# Nanobody mutants against Vampirovibrio single-stranded DNA-binding protein

The target is the single-stranded DNA-binding protein from Vampirovibrio.

Target sequence: MANSVVLLGRVGQDPELKYFESGSVKAGFSVAVDRNFSKQNRITDWFRVEVWGRQAEFVGEWVKKGSLLSVTGQLEINRWTDQAGNQRENPLIKATDVRFAGSKRDSQPATTAPAY

Starting nanobody, numbered sequentially along the chain: EVQLVESGGGVVQPGGSLRLSCAASGSTISDYLMAWYRQAPGKQRELVALIAESGAIESADSVKGRFTISRVNAKDTVYLQMNSLRPEDTALYYCYMAFFGSNDGPDYWGQGTLVTVSS

Co-folded model of the target and the binder:
Amino acid sequence: MANSVVLLGRVGQDPELKYFESGSVKAGFSVAVDRNFSKQNRITDWFRVEVWGRQAEFVGEWVKKGSLLSVTGQLEINRWTDQAGNQRENPLIKATDVRFAGSKRDSQPATTAPAY
Amino acid sequence: EVQLVESGGGVVQPGGSLRLSCAASGSTISDYLMAWYRQAPGKQRELVALIAESGAIESADSVKGRFTISRVNAKDTVYLQMNSLRPEDTALYYCYMAFFGSNDGPDYWGQGTLVTVSS
């Protein structure tokens, strides 16, 4: 069986850290990924990402809104029944590897060579 | 054995500049995230700037526009160019090297180089 997700995208808000009494640490954030590179019709998907352990500490300390990240992990579908009795589900990416992507500066404006 | 050796610290007047160097031995740096931390007396160690293996850079807000981190993988060396120095930049500056984004990857600290900014 296989469950693997790779994202390359930008962080939407500064990550949220949570420390647990067990000593575990979790960081949560959202990553924006564009579906289409069509200049007229960009569609952006938002993925909820969660990372644990030492990488969570790095994310909380170093990652900010607008950071360009590479995220590797597994997709989980969280399911519950809300108070109105409706079935709800939320996708969640459980990251195993989070890295800064890009060169020189994250979120740098168009200073690269012309795109032709 | 992996070692990080910092150099370039010293005493400088406010508004002055220093360039810190951190040379790695026992490992190449090309696959590592490199960072500078600092610790002033009586304070906790804080991140100053980082440069990922990809070349992506982040800096603390307090040093943005004044400090520039860079790396030369061929020399296994990372640098911190510090401009417009202020008395509050006085601290022991540490080089840090972390292996990839793995939870179980190794990390290494240097011994530190002292920067004193005195009026």

All structures, and every gain, loss or tie described here, are computed predictions rather than measurements.

## 1. Position 58

The first mutation is glutamate 58 to histidine, in the binder's CDR2. Glu58 hydrogen-bonds to target Ser67 and rests against target Phe100. The mutant scores far below the starting sequence, which remains the working design. No reliable complex is predicted, perhaps because a ring cannot reproduce the carboxylate's reach toward Ser67.

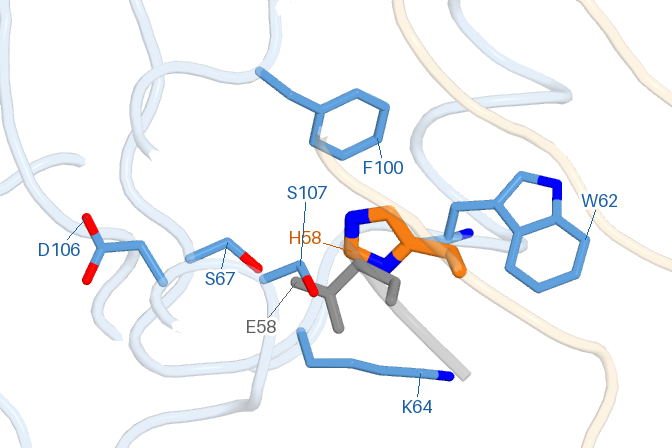
Glutamate 58 to histidine near target Ser67 and Phe100, with the old side chain gray, the new one orange and target residues blue. Dashes in these pictures mark polar contacts in a single prediction; the description keeps to bonds found in a majority of the models.

## 2. Positions 96 and 100

Two CDR3 mutations are combined: tyrosine 96 to histidine and phenylalanine 100 to serine. The original rings touch target Trp62 and Arg99, respectively. This mutant is far inferior by the score and is dropped. Its placement is uncertain, and either loss of nonpolar surface could be responsible.

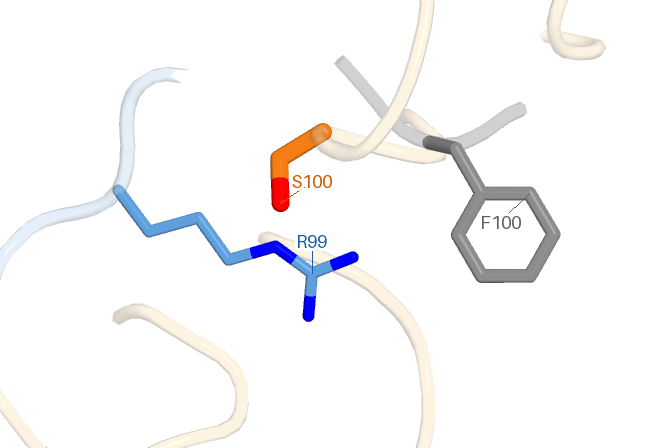
Phenylalanine 100 to serine, beside target Arg99.

## 3. Positions 53 and 57

In CDR2, glutamate 53 to glutamine accompanies isoleucine 57 to proline. Glu53 forms a salt bridge with target Arg99, while Ile57 has no consistent contact. The pair scores far below the working design and is discarded. No dependable structure emerges; the lost charge or a backbone constrained by proline may be the cause.

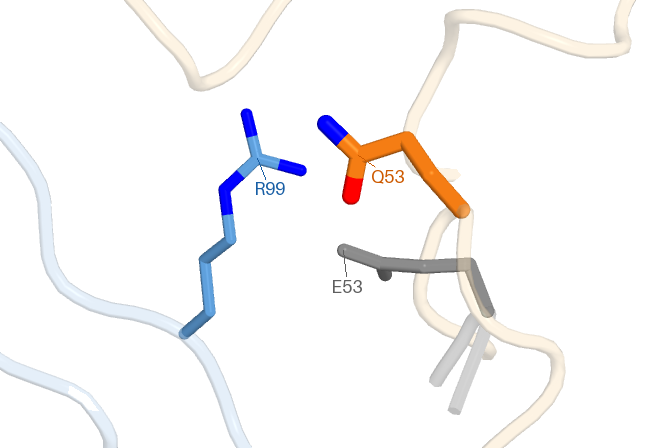
Glutamate 53 to glutamine, beside target Arg99.

## 4. Positions 55 and 58

This mutant carries glycine 55 to arginine and glutamate 58 to aspartate. Gly55 grazes target Gly102, Ser103 and Lys104, and Glu58 meets target Ser67 and Phe100. It is far inferior by the score and is not kept. The binding mode is unresolved. Aspartate may be too short to reach Ser67, or arginine may crowd CDR2.

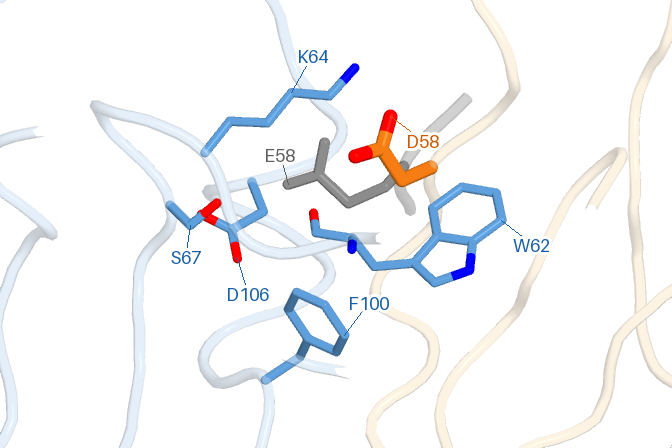
Glutamate 58 to aspartate, near target Ser67 and Phe100.

## 5. Positions 54 and 103

Serine 54 to glycine is paired with asparagine 103 to leucine. Ser54, in CDR2, hydrogen-bonds to the backbone of target Phe100. Asn103, in CDR3, bonds to the backbone of target Trp52, Arg54 and Gln55. The result falls far below the working design, which stands. No convincing complex forms, plausibly because neither new side chain can hydrogen-bond.

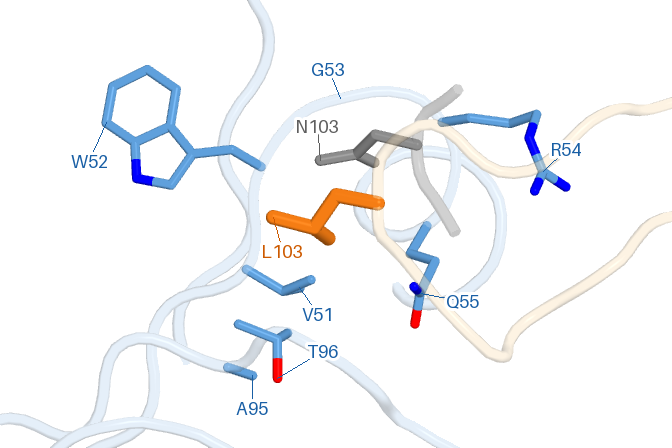
Asparagine 103 to leucine, near target Trp52, Gly53, Arg54 and Gln55.

## 6. Position 106

Proline 106 to valine alters a CDR3 residue that only brushes target Arg54. The mutant is plainly inferior by the score and is dropped. Its position on the target is uncertain. Direct contacts do not explain this, though proline may help shape the loop.

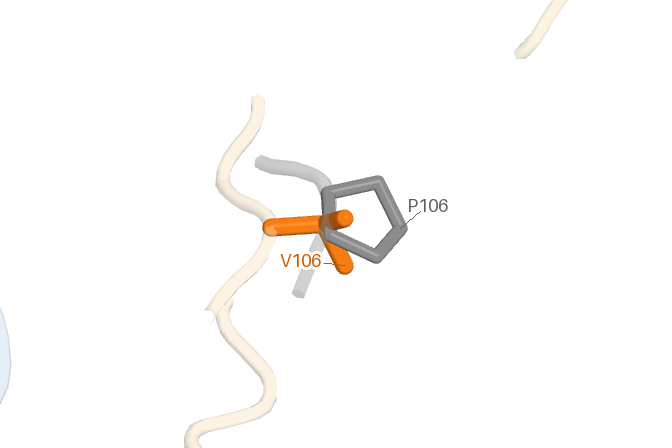
Proline 106 to valine, with no target residue near enough to draw.

## 7. Positions 58 and 101

Glutamate 58 to tryptophan is combined with glycine 101 to arginine. Glu58 contacts target Ser67 and Phe100, while Gly101, in CDR3, skims target Gln55 and the strand from Thr96 to Arg99. The combination scores far below the working design and is discarded. It has no reliable pose. Either bulky residue could interfere, although mutant 1 shows that replacing Glu58 can be costly by itself.

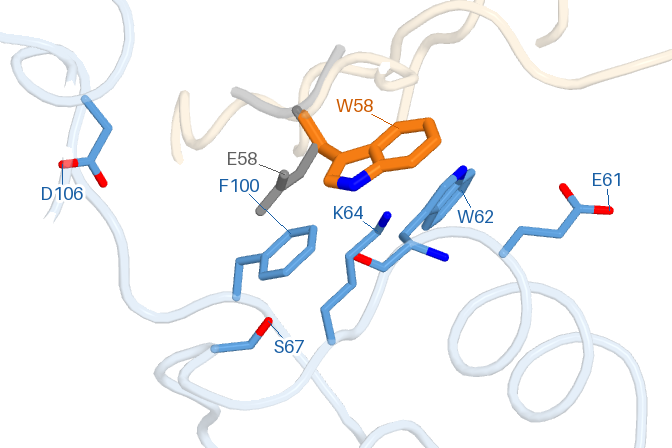
Glutamate 58 to tryptophan, near target Trp62, Ser67 and Phe100.

## 8. Positions 33 and 107

The mutations are leucine 33 to isoleucine in CDR1 and aspartate 107 to serine in CDR3. Leu33 lies against target Trp62 and Phe100, and Asp107 against target Arg54. The mutant scores about level with the working design and is not adopted. Ile33 keeps both aromatic contacts and Ser107 hydrogen-bonds to Arg54, so each appears to preserve its predecessor's role.

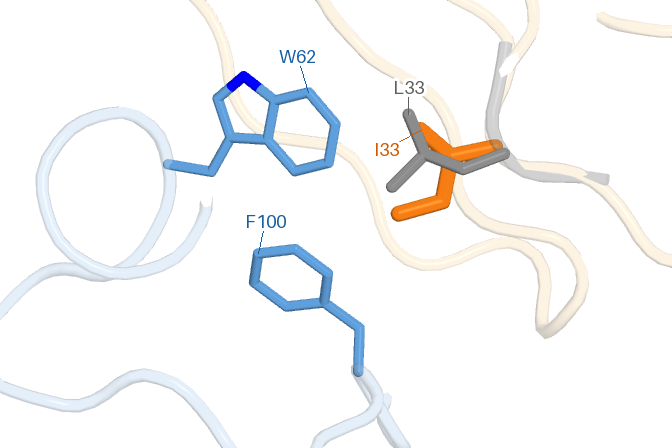
Leucine 33 to isoleucine, beside target Trp62 and Phe100.

## 9. Position 54

Serine 54 to glycine now appears alone, removing the hydroxyl that bonds to the backbone of target Phe100. It scores clearly below the working design and is set aside. The complex is again unresolved, suggesting that this bond helps seat CDR2. The larger fall in mutant 5 implies that Leu103 adds a cost there.

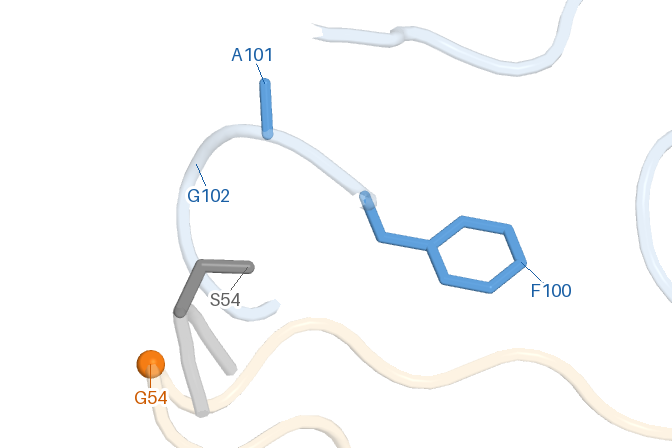
Serine 54 to glycine, near target Phe100, Ala101 and Gly102.

## 10. Position 100

Phenylalanine 100 to tyrosine adds a hydroxyl to the CDR3 ring that touches target Arg99. The mutant is far superior by the score and becomes the working design. Binder Tyr100 contacts target Phe58, Trp62, Arg99 and Phe100, and hydrogen-bonds to the backbone of target Phe100. The gain probably reflects fuller packing between the target's helix and strand, with possible help from the new bond.

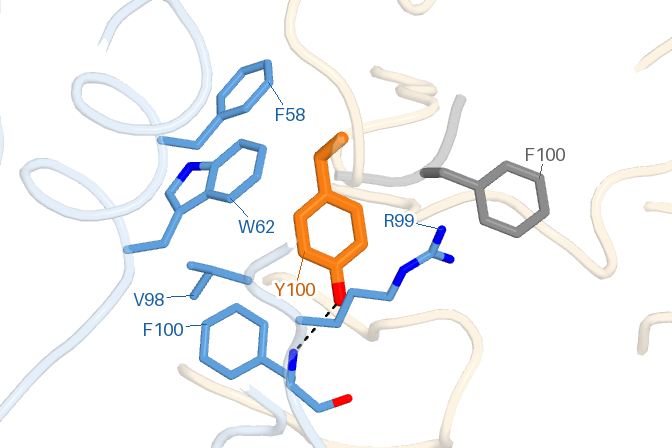
Phenylalanine 100 to tyrosine, among target Phe58, Trp62, Arg99 and Phe100.

## 11. Positions 52 and 102

Alanine 52 to leucine in CDR2 comes with serine 102 to glutamine in CDR3. Ala52 sits against target Phe100, and Ser102 lightly touches target Gln55. The pair is far inferior by the score, so the working design is unchanged. No trustworthy pose results. Leucine may overfill a tight space, but its effect cannot be separated from glutamine's.

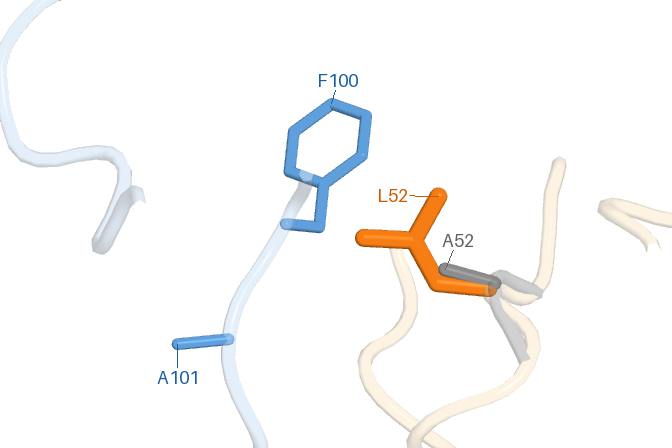
Alanine 52 to leucine, overlaid on the earlier design's pose near target Phe100 and Ala101.

## 12. Positions 54 and 98

This mutant combines serine 54 to threonine with alanine 98 to proline. Ser54 bonds to the backbone of target Phe100 and touches target Ala101; Ala98, in CDR3, has no stable contact. It scores far below the working design and is dropped.

Thr54 bonds instead to the backbone of target Gly102, and Pro98 makes no lasting contact. Binder Leu47 gains contact with target Trp62, but binder Ala56, Glu58 and Tyr96 lose their links to target Phe100, Ser67 and Trp62, respectively. This suggests a shifted interface, which either mutation could cause.

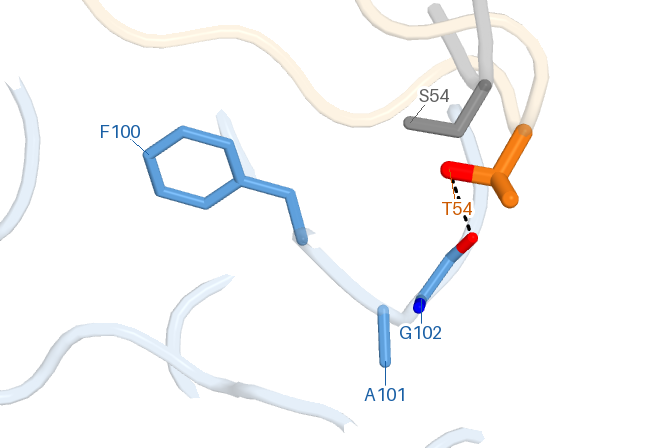
Serine 54 to threonine, near target Phe100, Ala101 and Gly102.

## 13. Position 101

Glycine 101 to asparagine adds a side chain where CDR3 skims target Gln55, Thr96, Asp97 and Arg99. The mutant roughly ties with the working design and is not adopted. Asn101 rests on target Asp97 and Arg99, but binder Glu53 loses its salt bridge to Arg99 and binder Asn103 its packing against target Arg54. These changes may cancel out.

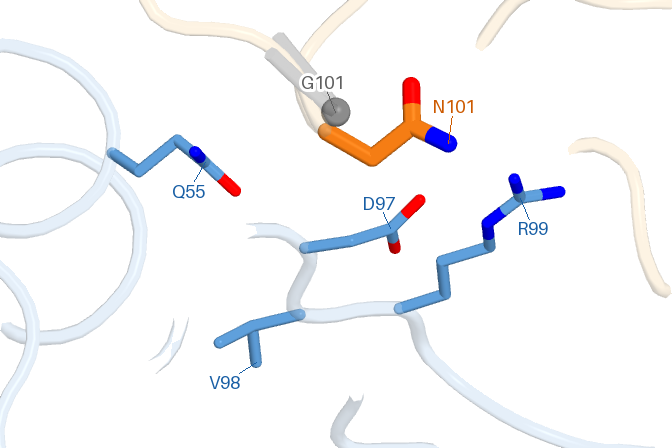
Glycine 101 to asparagine, near target Gln55, Asp97 and Arg99.

## 14. Positions 99 and 101

Glycine 101 to asparagine returns, alongside phenylalanine 99 to isoleucine. Both original CDR3 residues touch the target only lightly, Phe99 at Arg99 and Gly101 around Asp97. The pair scores clearly above the working design and replaces it.

Asn101 now hydrogen-bonds to target Asp97 as well as resting on Asp97 and Arg99, while Ile99 only grazes target Phe58. Since asparagine alone is neutral, isoleucine seems to contribute, perhaps by letting the loop position Asn101 better.

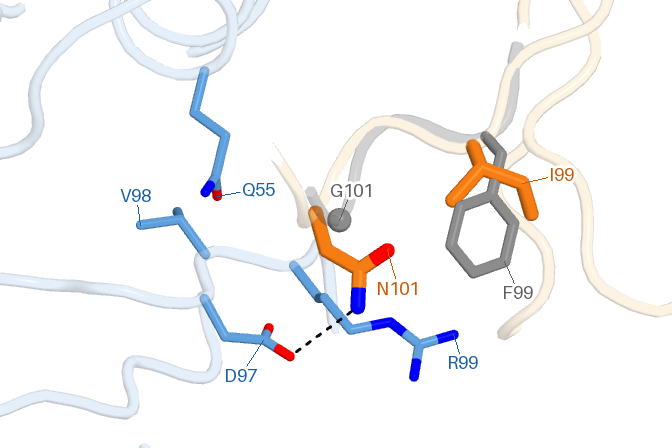
Glycine 101 to asparagine with phenylalanine 99 to isoleucine, near target Asp97 and Arg99.

## 15. Positions 56 and 101

Alanine 56 to aspartate in CDR2 is paired with asparagine 101 to methionine. Ala56 touches target Phe100, and Asn101 bonds to target Asp97. By the score the mutant is far inferior, and it is discarded. Its placement is unresolved. A charge beside an aromatic ring and the loss of the Asp97 bond are both plausible causes.

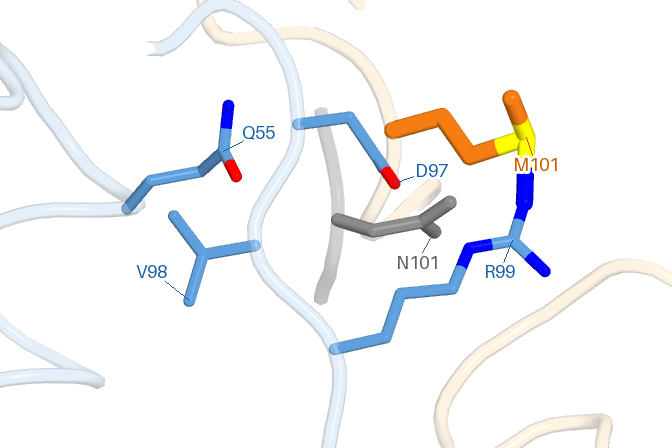
Asparagine 101 to methionine, near target Asp97 and Arg99.

## 16. Positions 102 and 107

The mutations are serine 102 to alanine and aspartate 107 to lysine. Ser102 brushes target Gln55, and Asp107 now forms a salt bridge with target Arg54. The mutant scores far below the working design and is not kept. No reliable complex is predicted. Repulsion between lysine and Arg54 would fit the earlier tolerance of neutral Ser107, though Ala102 may also matter.

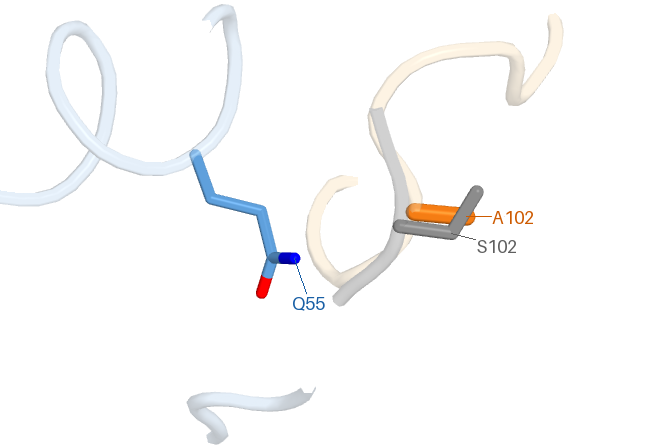
Serine 102 to alanine, beside target Gln55.

## 17. Position 54

Serine 54 to tyrosine enlarges the residue that bonds to the backbone of target Phe100. The mutant is far inferior by the score and is dropped. It lacks a settled pose, probably because tyrosine is too long to put its hydroxyl in the same place. With the glycine result, this points to a need for a small polar residue.

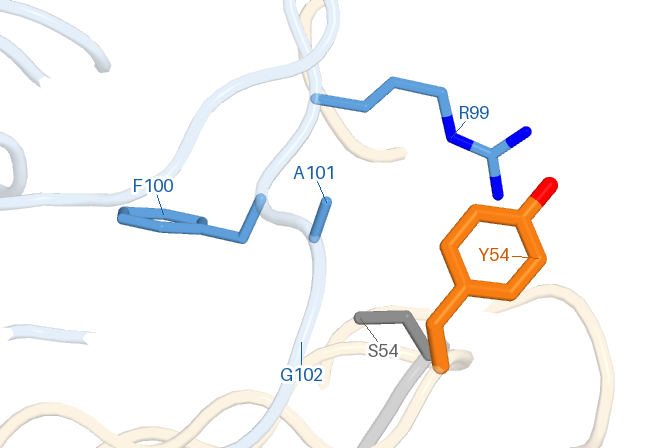
Serine 54 to tyrosine, overlaid on the earlier design's pose near target Phe100, Ala101 and Gly102.

## 18. Positions 59 and 100

Serine 59 to aspartate in CDR2 accompanies tyrosine 100 to methionine. The Ser59 backbone hydrogen-bonds to target Lys64. Tyr100 contacts target Phe58, Trp62, Arg99 and Phe100, bonding to the backbone of the last. The mutant is plainly superior by the score and becomes the working design.

Asp59 has no consistent contact, and Met100 keeps tyrosine's packing partners without its hydrogen bond. That bond thus seems dispensable, and flexible methionine may fit the aromatic cluster well. The contacts do not explain the gain, however, and neither mutation is tested alone.

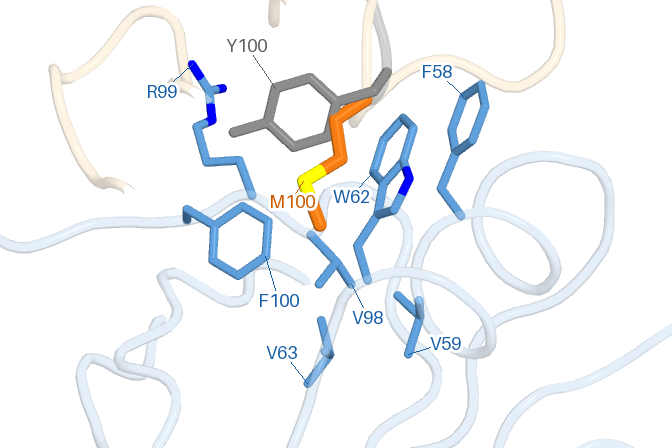
Tyrosine 100 to methionine, among target Phe58, Trp62, Arg99 and Phe100.

## 19. Positions 54 and 103

Serine 54 to proline is combined with asparagine 103 to histidine. Both original residues hydrogen-bond to target backbone, Ser54 at Phe100 and Asn103 at Trp52, Arg54 and Gln55. The mutant scores far below the working design and is discarded. No dependable pose is found. Proline lacks the hydroxyl and histidine may not match the amide's geometry, so either anchor could be lost.

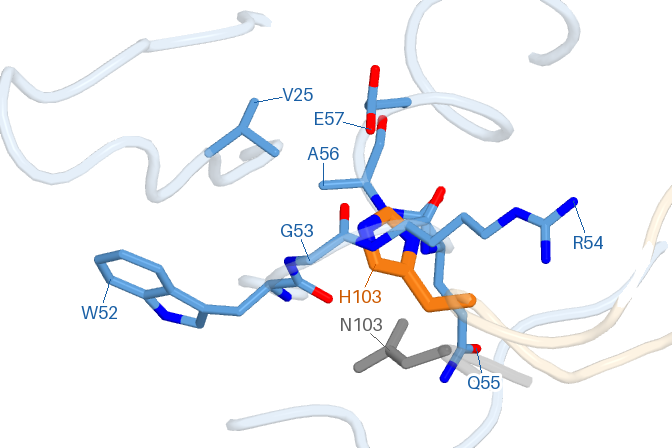
Asparagine 103 to histidine, overlaid on the earlier design's pose near target Trp52, Gly53, Arg54 and Gln55.

## Final design and target preferences

The best design is mutant 18, which scores far above the start and has a confidently predicted interface. Relative to the start, it carries serine 59 to aspartate, phenylalanine 99 to isoleucine, phenylalanine 100 to methionine and glycine 101 to asparagine.

Final sequence: EVQLVESGGGVVQPGGSLRLSCAASGSTISDYLMAWYRQAPGKQRELVALIAESGAIEDADSVKGRFTISRVNAKDTVYLQMNSLRPEDTALYYCYMAIMNSNDGPDYWGQGTLVTVSS

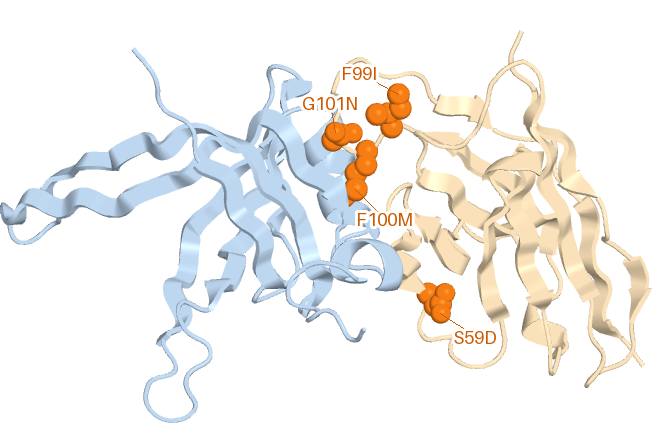
The final complex, with the target pale blue, the binder pale orange and side chains that differ from the start as orange spheres.

The predictions favor nonpolar packing around target Phe58, Trp62 and Phe100. Methionine or tyrosine at binder position 100 reaches all of them, supported by binder Leu33, Leu47, Leu50, Ala52, Tyr96 and Ala98.

Around this core, they favor precisely sized polar side chains on the binder: Ser54 for the backbone of target Phe100, Glu58 for target Ser67, and Asn103 for the backbone around target Arg54. Binder Asn101 suits target Asp97 when paired with Ile99, and aspartate or serine at 107 suits target Arg54. Framework Tyr37, never varied, hydrogen-bonds to target Glu61 and Trp62.

The predictions argue most directly against replacing binder Ser54, Glu58 or Pro106. On weaker evidence from double mutants, they also disfavor replacing Asn103, adding prolines, or placing bulk at 52, a charge at 56 or a positive residue at 107.